Scientist: The target is UPF0248 protein MMP0286 from Methanococcus maripaludis: MLKELINKLLWHPDYNPEDYIINYLHRGAENDEKSVPLKNIVIEDSFLVFDETHIPFHRILEIVNTKTGEIIYKKR

The starting design is an 86-residue minibinder: SEQRELKRELERIFEEIKRKLPGHPEILALIDRIVSLAKLGRKESYREIRWLFYELAMAADDVHSEELDRFFRVGKKLFKVMNAQR

Predicted starting complex, target first:
């Protein structure tokens, strides 16, 4: 599940949060998308939380490993 | 140091969690291990502490607690500081 994947990337010792970005839907941004580095977020319930922003999981479009270019999660 | 202050904050939050979530012994045991290892301050404990946070995230999946949310936030700051000092 997406929550389990994000928690693994955040906390599991074999993964480095600095290697990943999350692209999410944001109305008004260029192409209605914005990015946040995984290292800057926490999970609260079913939300990504960073700064004073709460992004529900269903707005997540993809998670990308920035070192390899691999898309490890893509919505549909 | 910032690292020492963050470790003390984890300990303070743990005391709150004990009072707020006494019916969650698995969660309490994981947090106890995290705080104990963090207090020892050994570099080789970094991976084990991260693993315990991962286990905690899974154990607390269906538990909604402001205190747990704060514990994770402080833990994240601690790892950023620990990485910056390597």
């Amino acid at each position: 599940m997406l929550k389990e994947l994000i928690n693994k990337l955040l906390w599991h010792p074999d993964y480095n949060p600095e290697d990943y970005i999350i692209n999410y839907l944001h109305r008004g941004a260029e192409n209605d998308e914005k990015s946040v580095p995984l290292k800057n977020i926490v999970i609260e319930d079913s939300f990504l939380v960073f700064d004073e922003t709460h992004i529900p999981f269903h707005r997540i479009l993809e998670i990308v490993n920035t070192k390899t270019g691999e898309i490890i999660y893509k919505k549909r | 140091s910032e690292q020492r202050e963050l470790k003390r904050e984890l300990e303070r939050i743990f005391e709150e969690i004990k009072r707020k979530l006494p019916g969650h012994p698995e969660i309490l045991a994981l947090i106890d291990r995290i705080v104990s290892l963090a207090k020892l301050g050994r570099k080789e404990s970094y991976r084990e502490i991260r693993w315990l946070f991962y286990e905690l995230a899974m154990a607390a999946d269906d538990v909604h607690s402001e205190e747990l949310d704060r514990f994770f936030r402080v833990g994240k700051k601690l790892f950023k500081v620990m990485n910056a000092q390597r």

How does it sit?

Colleague: Every structure and outcome here, whether gain, loss or tie, is computed rather than measured. Binder helices 3 and 4 surround target W11 with R50, F53, Y54, F72 and F79. Around this largely aromatic patch, binder R47, D61 and R73 form salt bridges with target D14, K3 and E44, respectively.

Scientist: What happens with R50F, A57N and F72V?

Colleague: The candidate ranks far worse, so the start remains the incumbent. Binder R50 originally hydrogen-bonds to the target backbone, while A57 touches target N7 and F72 touches target W11. The new complex cannot be modelled reliably, and no single substitution can be blamed.

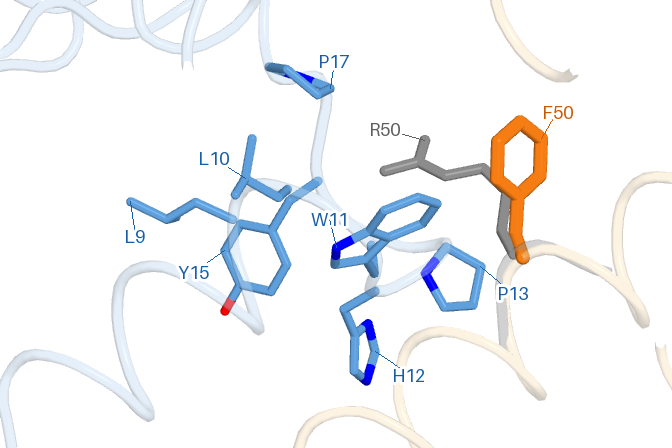
R50F near target W11, H12 and P13, with the old side chain gray, the new one orange and target residues blue. Here and below, any dashes link polar atoms that lie close in one sampled model; some don't hold up in repeat predictions, and the text doesn't count them.

Scientist: And W51L, D61S and D69P?

Colleague: Predicted affinity is essentially unchanged, and the start stays. Leucine keeps tryptophan's contact with target P13 but loses H12. Serine gives up the salt bridge to target K3 while retaining the backbone hydrogen bond, and proline touches target E44 without aspartate's like charge. Losses and gains may offset each other.

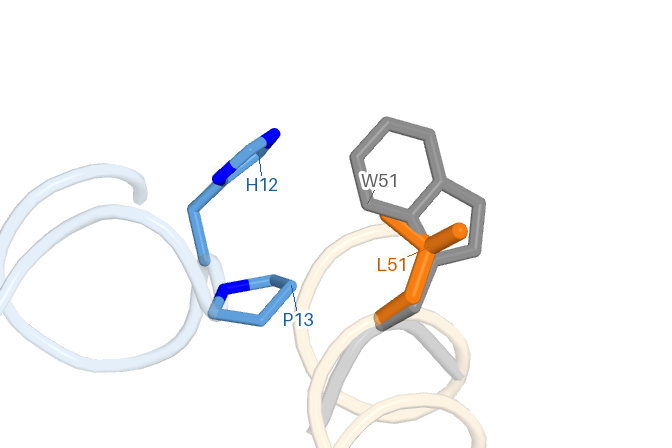
W51L beside target H12 and P13.

Scientist: How about K76L with K80W?

Colleague: They rank level with the incumbent and are not kept. Leucine cannot make lysine's hydrogen bonds to the backbone of target K39 and I41, and rests against target W11 instead. Binder position 80, previously only grazing the target, now meets its P17 and E18 and bonds to its K39 backbone, possibly compensating.

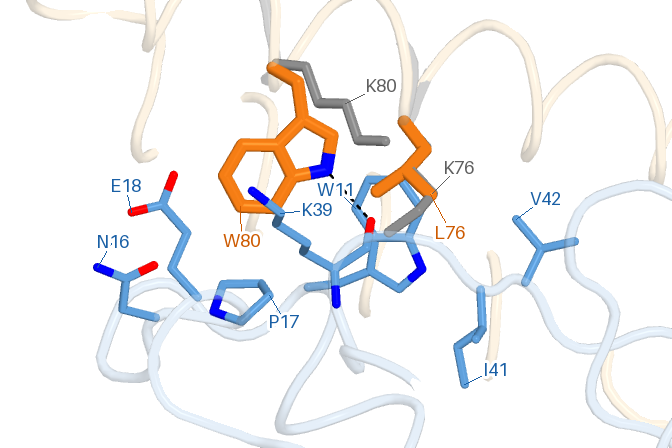
K76L and K80W among target W11, P17, E18, K39 and I41.

Scientist: What do F53T, D61S and N83K do?

Colleague: Together they are predicted to improve binding, and all are carried forward. The smaller threonine still touches target W11, which binder K76 now reaches too. Serine keeps only the backbone hydrogen bond to target K3. Lysine, longer than the unengaged asparagine it replaces, hydrogen-bonds to target N16. Extra room or the new bond could explain the gain, but neither is isolated.

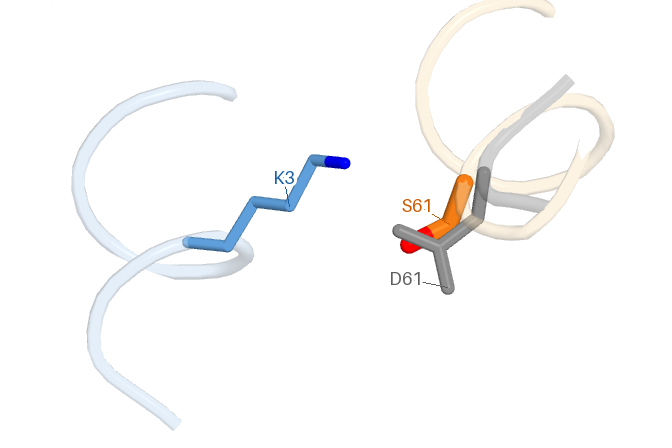
D61S beside target K3.

Scientist: On that incumbent, what about Y54Q, S61D and F72I?

Colleague: Predicted affinity decreases sharply, and the candidate, which has no trustworthy pose, is dropped. In the incumbent, Y54 lies across target N7, K8, W11 and H12, and F72 also meets that tryptophan. S61D merely restores the starting residue beside target K3, so the lost rings are the likelier cause.

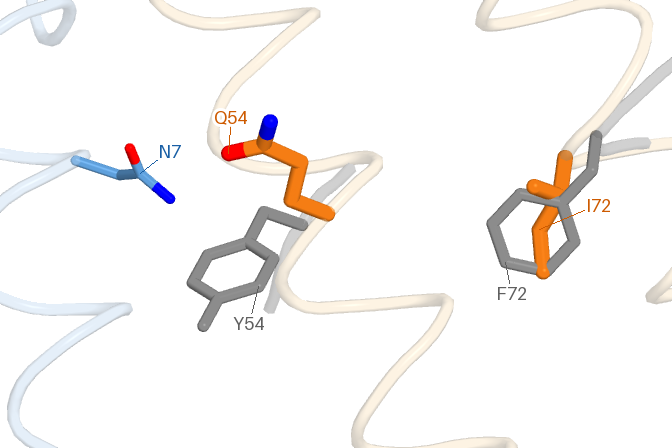
Y54Q and F72I with target N7, the old binder overlaid on the new pose.

Scientist: And D69K alone?

Colleague: It is predicted to impair binding and is set aside. Aspartate sits near target E44, a like charge, whereas lysine forms a salt bridge with target D45. That looks favorable, and although binder H64 loses its contact with that same residue, the contacts don't clearly explain the decline.

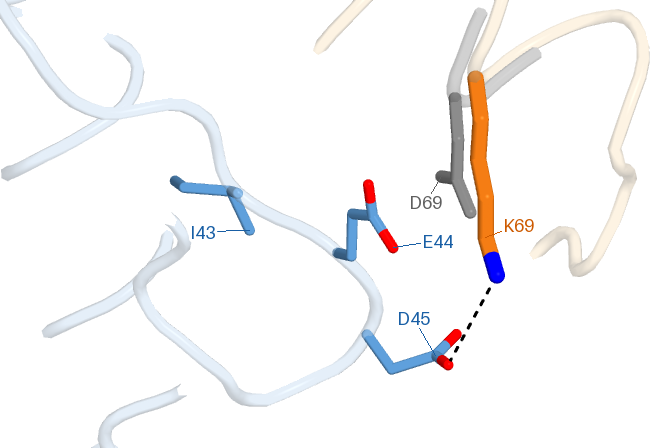
D69K near target I43, E44 and D45.

Scientist: How do W51Q, T53V and A57T fare?

Colleague: They rank about the same, leaving the incumbent in place. The new side chains preserve contact with target P13, W11 and N7, respectively. Binder R50 loses its hydrogen bond to target W11, and binder S61 its bond to target K3, with little net effect.

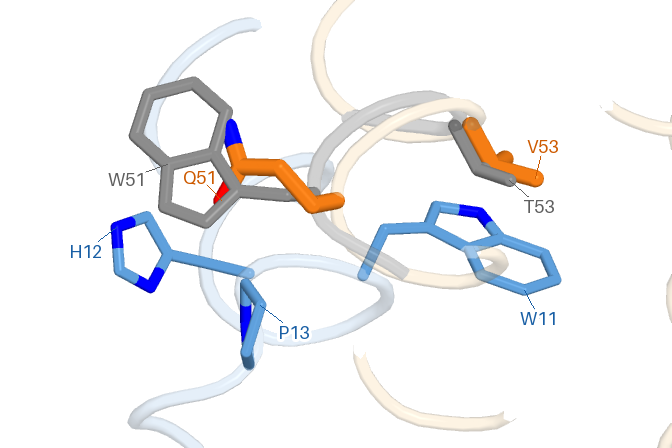
W51Q and T53V beside target W11, H12 and P13.

Scientist: What about R50Q, A57V and S61L?

Colleague: This candidate ranks worse and is not adopted. Glutamine still touches target P13 but lacks arginine's hydrogen bonds to the backbone of target L10, W11, H12 and Y15. Valine adds contact with target W11, and leucine with target E4. However, binder R47 lets go of target P13, and binder Y54 of target N7, so the added bulk may unsettle neighbors.

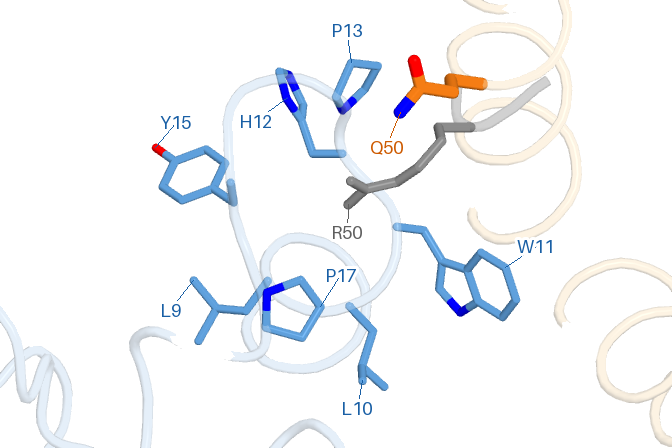
R50Q near target L10, W11, H12, P13 and Y15.

Scientist: And T53M?

Colleague: Predicted affinity decreases, so threonine stays. Both side chains touch target W11, but with methionine, binder K76 loses its contact there and binder R47 loses its hydrogen bond to target P13. Since threonine replaces phenylalanine in an improved candidate and valine appears in a neutral one, a compact side chain probably fits best.

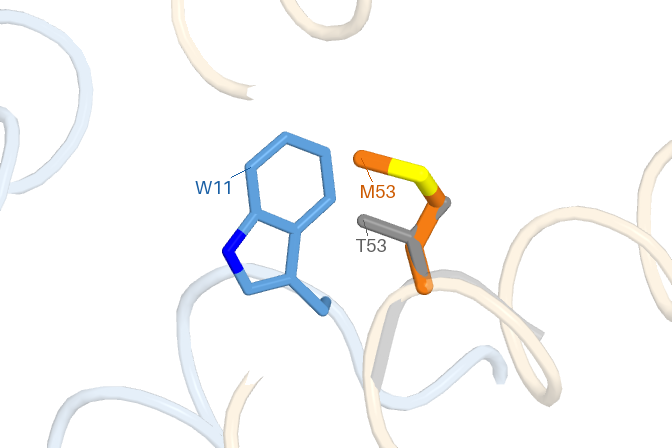
T53M beside target W11.

Scientist: What does R50N do by itself?

Colleague: Predicted binding hardly changes, and the incumbent keeps arginine. Asparagine retains contact with target P13 while losing contact with target W11 and the backbone hydrogen bonds. Those bonds therefore seem dispensable, and their loss alone is a poor explanation for the candidates containing R50F or R50Q.

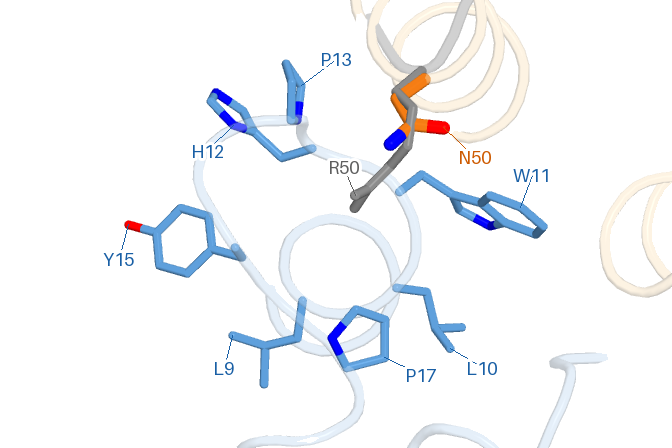
R50N near target W11, H12, P13 and Y15.

Scientist: How about H64N with R86Q?

Colleague: Predicted affinity increases, making this the incumbent. Histidine in the binder's loop touches and hydrogen-bonds to target D45, whereas asparagine has no consistent partner in this model. Binder position 86 makes no lasting contact before or after. The contacts leave the gain unexplained.

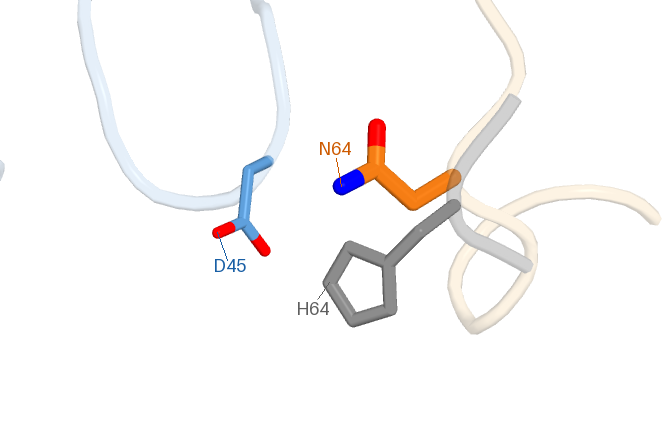
H64N near target D45.

Scientist: And W51Q with A57L?

Colleague: The pair is predicted to impair binding severely and is discarded. Binder W51 had rested on target H12 and P13, and binder A57 on target N7, but the new placement is too uncertain to read. W51Q is tolerated in an earlier combination, which suggests, without proving, that leucine is too large at 57.

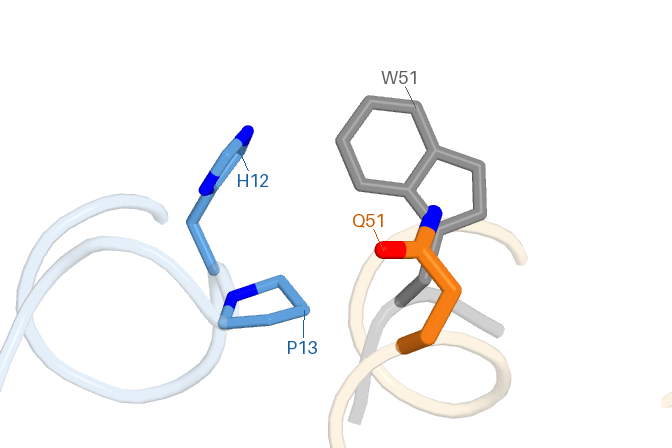
W51Q with target H12 and P13.

Scientist: What about G75M?

Colleague: It ranks better and joins the incumbent. Glycine has no stable target contact, and methionine only brushes target W11. Methionine favors helices more than glycine does, so it may steady binder helix 4 while extending the nonpolar patch.

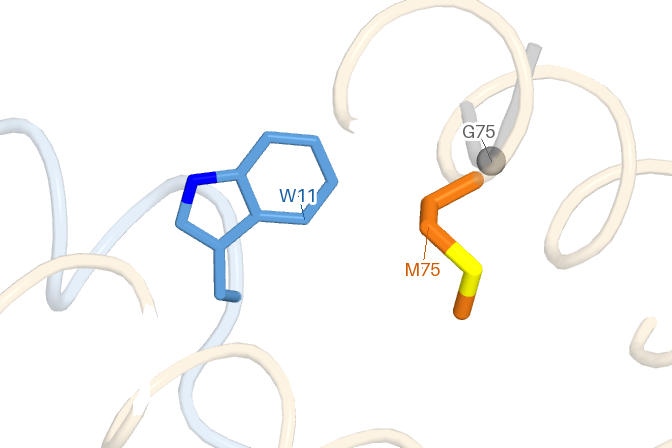
G75M near target W11.

Scientist: What happens with E5R, N64P and D69K?

Colleague: The candidate ranks far worse, so the incumbent stands. Binder position 5, in helix 1, stays unengaged. Proline loses a contact with target D45 that asparagine makes in the incumbent's model. Lysine gains a salt bridge to target E44, but binder R73 loses its own, and binder K83 loses its bond to target N16. New bonds to target K3 apparently don't compensate. Competing charges or a stiffened loop may be responsible.

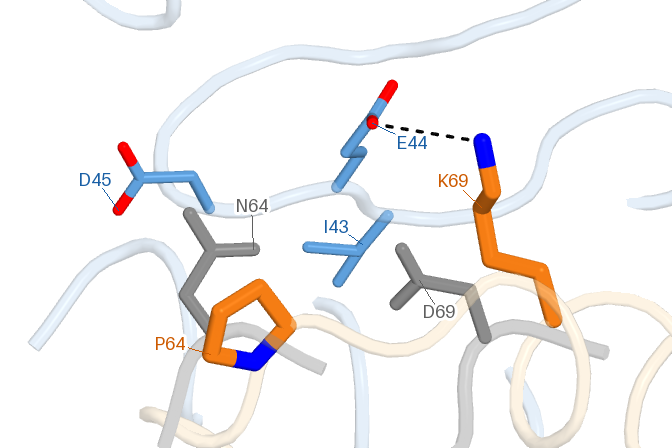
D69K and N64P near target I43, E44 and D45.

Scientist: Which design is best overall?

Colleague: The one carrying F53T, D61S, H64N, G75M, N83K and R86Q. It ranks far better than the start, with a confidently predicted interface: SEQRELKRELERIFEEIKRKLPGHPEILALIDRIVSLAKLGRKESYREIRWLTYELAMAASDVNSEELDRFFRVMKKLFKVMKAQQ

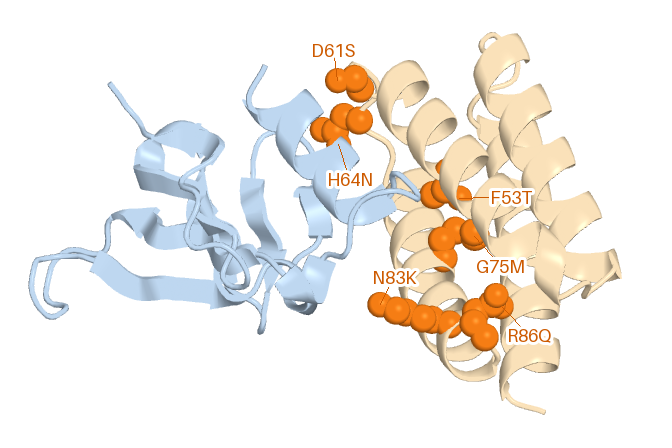
The final complex, with the target pale blue, the binder pale orange and side chains differing from the start as orange spheres.

Scientist: So what does this target want from a binder?

Colleague: The predictions favor aromatic side chains at binder positions 54, 72 and 79 around target W11, though none is tested alone. They also favor compact residues at 53 and 57, and methionine over glycine at 75.

At the rim, the best model uses long, positive side chains. Binder R47 pairs with target D14, binder R73 with target E44, and binder K83 with target N16 and E18, while binder K76 bonds to the target backbone. Binder positions 50, 51, 61 and 76 tolerate some replacement, at least in the contexts tried.

The predictions disfavor methionine at 53 and lysine at 69, despite the acidic target residues near the latter. Less certainly, since the evidence comes from combined substitutions, they argue against bulk at 57 and against removing the rings at 54 and 72.